Interviewer: The site features a phenylalanine on one of the target's strands, with binder side chains gathered around it. What are the two proteins?

Designer: The target is an AsnC family protein from Epibacterium ulvae, possibly a single domain of it, and the binder is an 81-residue miniprotein. Every structure and binding effect here is inferred by computation, not observed.

Interviewer: So the target sequence is: MGCLPITVFVRVTLQGQTADVAGLFENEVRNIPEVLECYVMTGAADYLLRVVASDLKDYERFVRQRIHKIGCINSIDTSFVYGVVKQAHVFPKLGA

And the starting binder is: SMTLKEAIQKVFDLKRAGKFSEEEGEKIVDKFLRDNPEVLHEPGGAISMRHPAKPSEDTQAMLFAIFFVAMVISKRIAEAQ

How do they meet?

Designer: That phenylalanine is the target's F80. The binder's strand pairs with the target strand from I76 to G83, while its fourth helix covers the target's F80, Y82 and L56. Each design alters the template, meaning the best binder so far.

Interviewer: Does M49->F with R50->K, in the binder's strand, increase binding, decrease it or leave it unchanged?

Designer: Predicted binding increases, and this becomes the template. F49 keeps the backbone hydrogen bond to the target's T78, and K50 rests against the target's D77, which arginine only grazed. The binder's K15 also gains a salt bridge to the target's E60. Neither substitution can be credited alone.

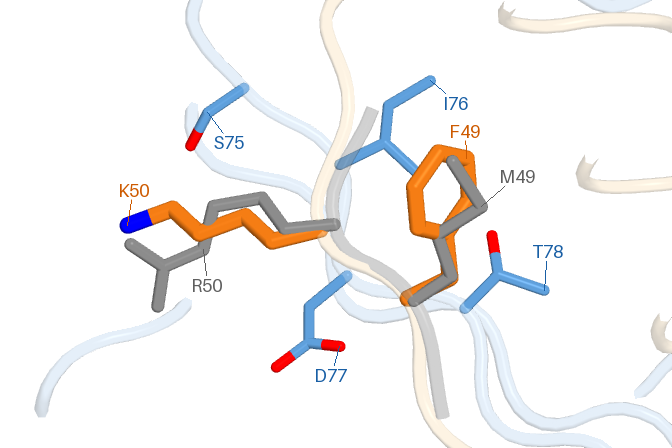
M49->F and R50->K beside target residues S75 to T78, with old side chains gray, new ones orange and the target blue. The close-ups each come from a single predicted structure, whose polar contacts are dashed; a bond that most other predictions lack is treated as absent in the text.

Interviewer: Does E22->R with F49->K gain or lose affinity?

Designer: It loses predicted affinity. Position 22, in the second helix, has no lasting target contact either way, and K49 still bonds to the target's T78 through its backbone. The contacts don't explain the loss.

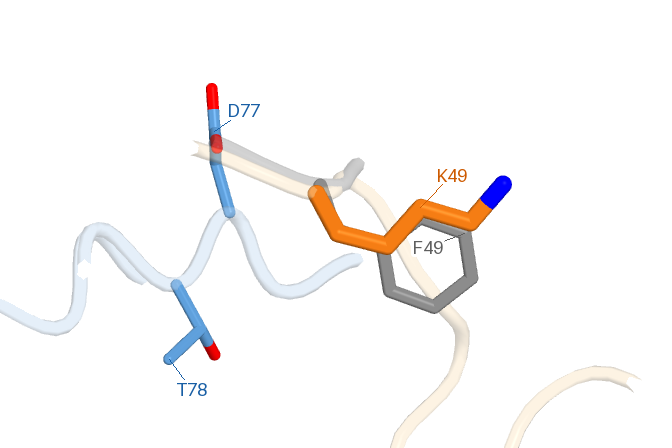
F49->K with the target's D77 and T78.

Interviewer: Is Q60->N with M71->F, in the fourth helix, affinity-enhancing, affinity-reducing or neutral?

Designer: Affinity-reducing, as modelled. The shorter N60 gives up glutamine's hydrogen bond to the target's R64, and the rigid F71 only brushes the target's I6, where methionine nestled. Reach and flexibility may both matter.

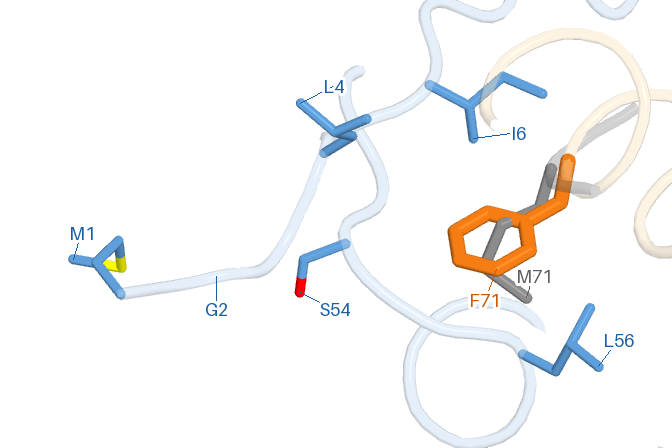
M71->F near the target's L4, I6, S54 and L56.

Interviewer: How would you classify the effect of G44->I with K75->Y?

Designer: Computed binding is greatly decreased. In the template, the loop residue G44 skims the target's G83 to V85, and the helical K75 skims its M1 and L4. The variant has no reliable bound structure to inspect. Possibly the loop needs glycine's flexibility.

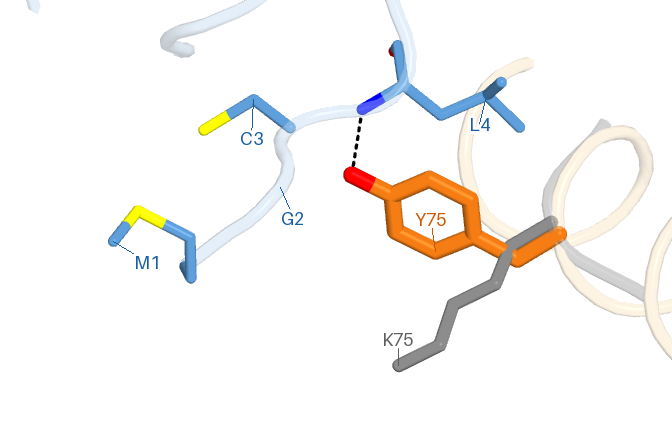
K75->Y with target residues M1 to L4.

Interviewer: Is affinity gained or lost with A53->W and K75->S?

Designer: Much is lost, in the prediction. The binder's loop alanine touched the target's I73; tryptophan spreads across its I67, H68, I70, I73, N74 and I76. S75 stays marginal, while the binder's H51 loses its hydrogen bond to the target's T78. More contact need not mean a better fit.

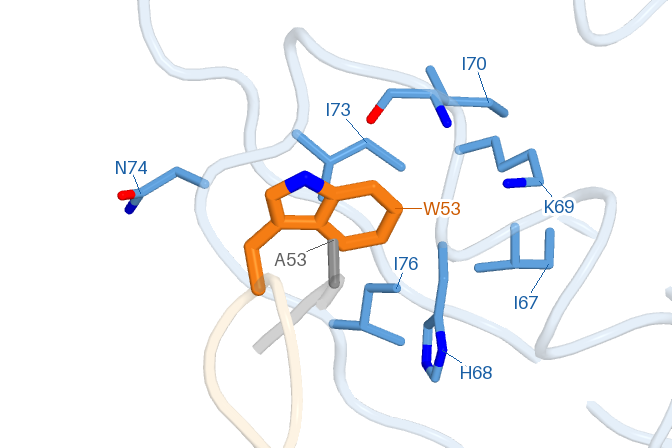
A53->W among the target's I67, H68, I70, I73, N74 and I76.

Interviewer: Where does A46->R with L63->D fall?

Designer: It is predicted to be strongly affinity-reducing, with no dependable placement on the target. The strand's A46 lay against the target's V81, and the helix's L63 against its F80. Putting charges at such nonpolar contacts is probably costly.

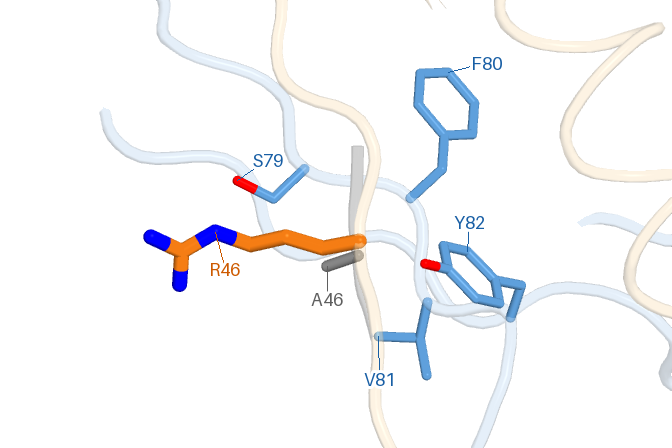
A46->R beside target residues S79 to Y82.

Interviewer: What does I47->G with F67->V do to binding?

Designer: Predicted binding decreases sharply, and the complex is uncertain. The binder's I47 paired with the target's F80 backbone and touched Y82, while its F67 reached the target's I6, A53, D55, L56, Y59 and F80. Glycine tends to destabilize strands and valine suits helices poorly, so either could contribute.

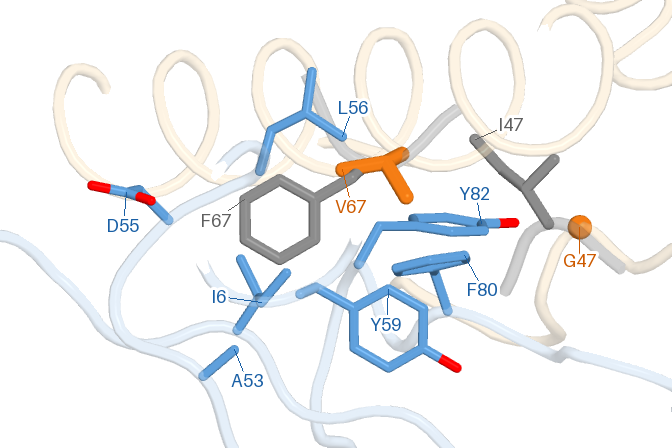
F67->V and I47->G with the target's I6, L56, Y59, F80 and Y82.

Interviewer: Does H51->K alone gain or lose?

Designer: It loses a great deal of predicted affinity, and no convincing complex emerges. This strand histidine lay against the target's I76, paired with its backbone and hydrogen-bonded to T78. A flexible, charged lysine presumably cannot replace the compact ring.

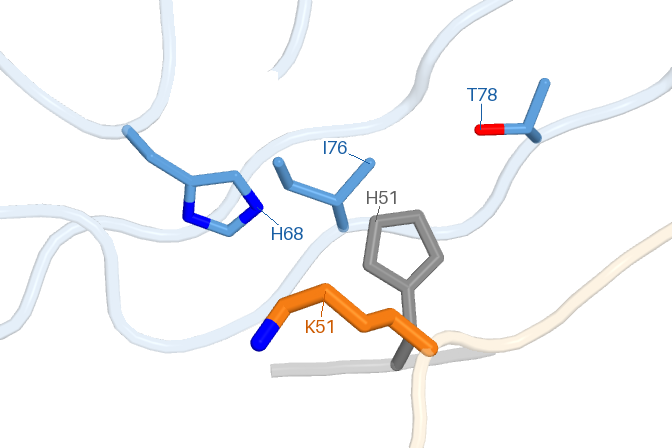
H51->K near the target's H68, I76 and T78.

Interviewer: Is F67->W with K75->L enhancing, reducing or neutral?

Designer: Affinity-reducing, by prediction. W67 retains the target's I6, D55, L56 and F80 but loses its A53 and Y59, suggesting that the larger ring fits less well. L75 settles against the target's M1 and L4, yet the pair still falls short.

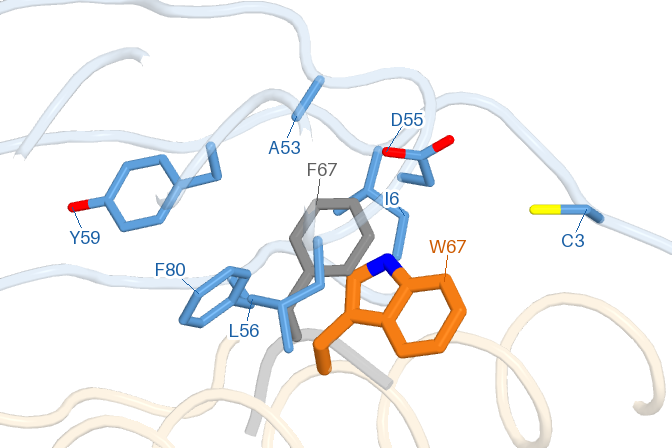
F67->W with the target's I6, A53, L56, Y59 and F80.

Interviewer: And how does F67->L by itself affect binding?

Designer: Predicted binding is about unchanged, so the template stays. Leucine keeps phenylalanine's target partners except D55. Apparently this hydrophobic patch doesn't require an aromatic ring.

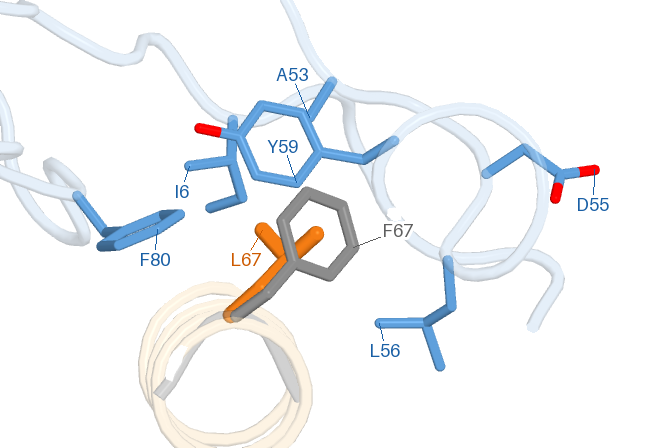
F67->L with the target's I6, A53, L56, Y59 and F80.

Interviewer: Does I47->Y with A53->V gain affinity or lose it?

Designer: The modelled loss is large. Y47 keeps its backbone pairing with the target's F80 but no longer lies against Y82. V53 adds contact with the target's H68 and I76, while the binder's K15 salt bridge disappears. Both larger side chains may disturb the seating.

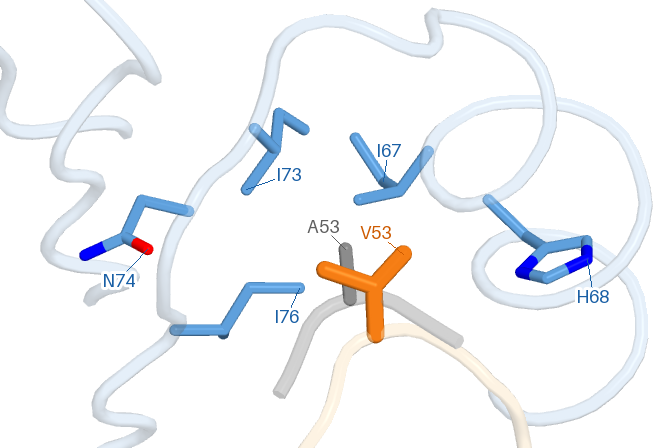
A53->V near the target's H68, I73 and I76.

Interviewer: How do you class A70->L with K75->R?

Designer: As strongly affinity-reducing in the prediction. L70 presses against the target's F80 and Y82, which alanine hardly reached, and R75 has no stable contact. The binder's G45 loses its backbone bond to the target's G83, and its A46 leaves the target's V81. The bulkier helix may be prying the strands apart.

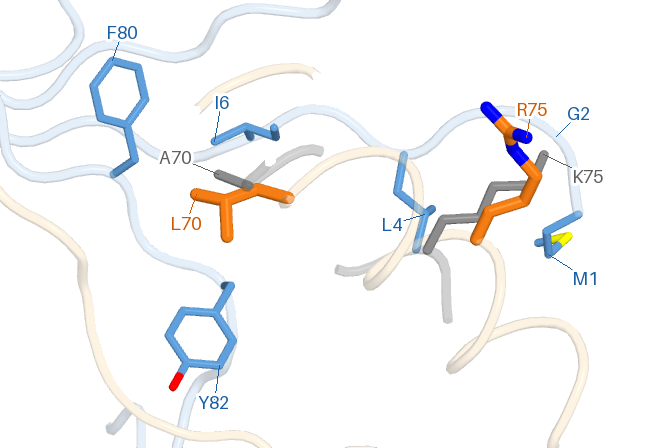
A70->L and K75->R with the target's M1, L4, I6, F80 and Y82.

Interviewer: Is binding increased, decreased or unchanged by A53->G with F67->A?

Designer: Increased, as computed, and both enter the template. G53 trades contact with the target's I73 for a backbone hydrogen bond to N74. A67 touches F80 but gives up most of the patch. Meanwhile the binder's H51 meets the target's H68, and its E57 and Q60 engage the target's R64, E57 through a salt bridge. Smaller residues may let the binder settle differently, though their effects can't be separated.

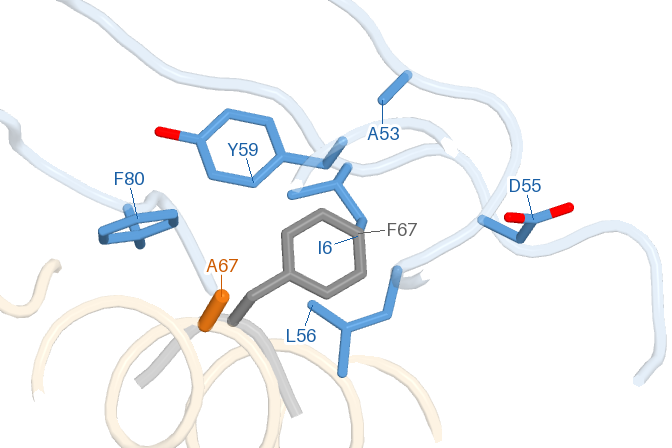
F67->A with the target's I6, A53, L56, Y59 and F80.

Interviewer: Is K50->I with M71->V a gain or a loss?

Designer: A predicted loss. I50 still touches the target's D77 but cannot complement its charge, and V71 touches the target's I6 and L56. The binder's newly gained G53 backbone bond, E57 salt bridge and H51 contact with the target's H68 all vanish, which may explain it.

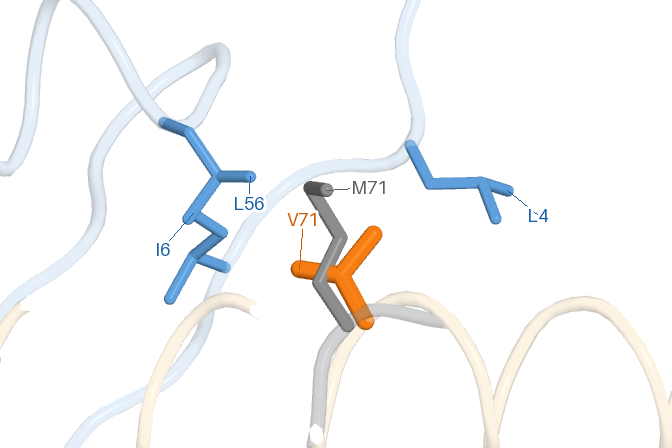
M71->V near the target's L4, I6 and L56.

Interviewer: Which category fits F64->M with I77->K, both in the fourth helix?

Designer: Affinity-enhancing, as modelled, and both carry forward. M64 keeps the target's L56 and E60 and adds Y59, perhaps because it bends where a ring cannot. K77 lies against the target's Y82, as isoleucine did. The binder's Q60 switches its hydrogen bond from the target's R64 to H68, and the K15 salt bridge goes.

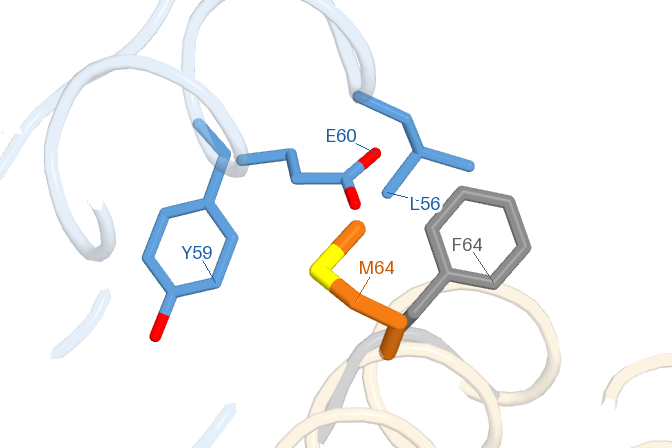
F64->M with the target's L56, Y59 and E60.

Interviewer: What is the effect of G44->Q with E57->D?

Designer: Predicted binding is greatly decreased. D57 keeps the charge but loses the salt bridge to the target's R64, probably for lack of reach. Q44 makes only glancing contact, and the neighbouring binder P43 loses its hold on the target's V84 and V85.

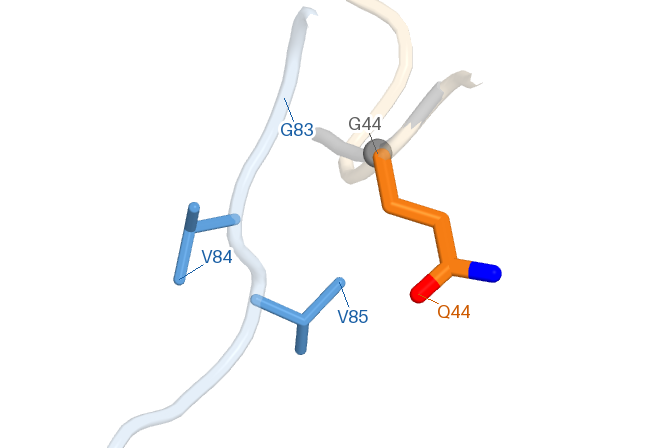
G44->Q beside the target's G83, V84 and V85.

Interviewer: Does K77->R gain or lose affinity?

Designer: Neither, by prediction, so lysine stays. Arginine keeps the contact with the target's Y82 and adds a hydrogen bond to its backbone, but the binder's P43 loses the target's V84 and V85. These changes may cancel.

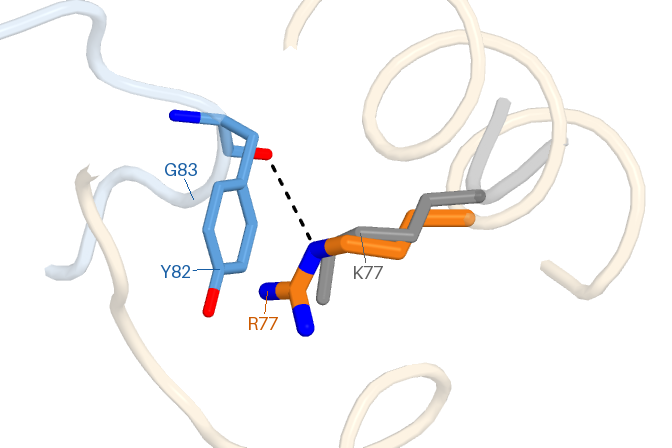
K77->R with the target's Y82 and G83.

Interviewer: Is S74->A enhancing, reducing or neutral?

Designer: It is predicted to be affinity-enhancing, and is kept. Both residues sit against the target's Y82, but alanine favors a helix and has no hydroxyl to bury, which may allow a closer fit. The binder's A46, F68 and A70 gain contacts with the target's V81, M1 and F80, respectively.

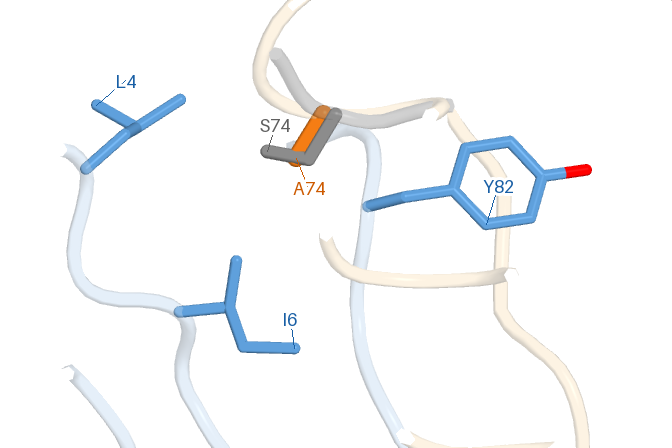
S74->A near the target's L4, I6 and Y82.

Interviewer: Which design is best overall?

Designer: That one, combining M49->F, R50->K, A53->G, F64->M, F67->A, S74->A and I77->K. Its predicted binding is far better than the starting binder's, and its interface is modelled with confidence.

Its sequence is: SMTLKEAIQKVFDLKRAGKFSEEEGEKIVDKFLRDNPEVLHEPGGAISFKHPGKPSEDTQAMLMAIAFVAMVIAKRKAEAQ

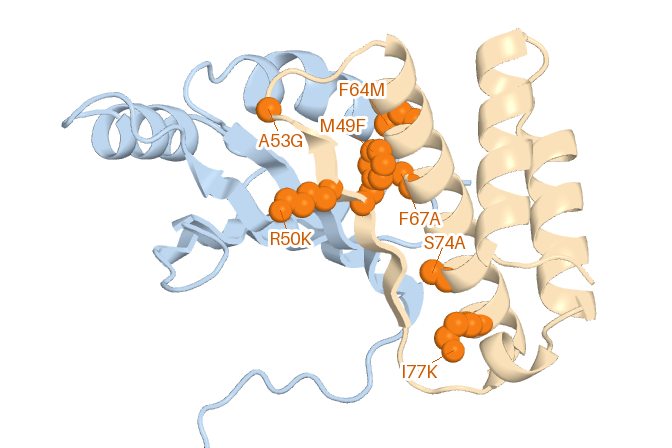
The final complex, with the target pale blue, the binder pale orange and side chains that differ from the start as orange spheres.

Interviewer: What does this target want from a binder?

Designer: The predictions favor backbone pairing along the target's edge, from N74 to V84, through binder positions 43, 45, 47, 49, 51 and 53. H51 has the most direct support. The best design also has I47 against the target's Y82, K50 beside its D77, and glycines at 44 and 53.

On the binder's helix, they favor L63 and I66 against the target's F80, with alanines at 67, 70 and 74 facing F80 and Y82. Flexible methionines at 64 and 71 suit the patch around the target's L56, and E57 and Q60 have the length to reach its R64 and H68.

They disfavor lysine at 51, extra bulk at 44, 53 or 70, charges at 46 and 63, and shortened side chains at 57 and 60. Apart from lysine at 51, those warnings come from paired substitutions, so the blame is uncertain. Overall, the predictions favor a close fit that preserves strand pairing over simply adding contact.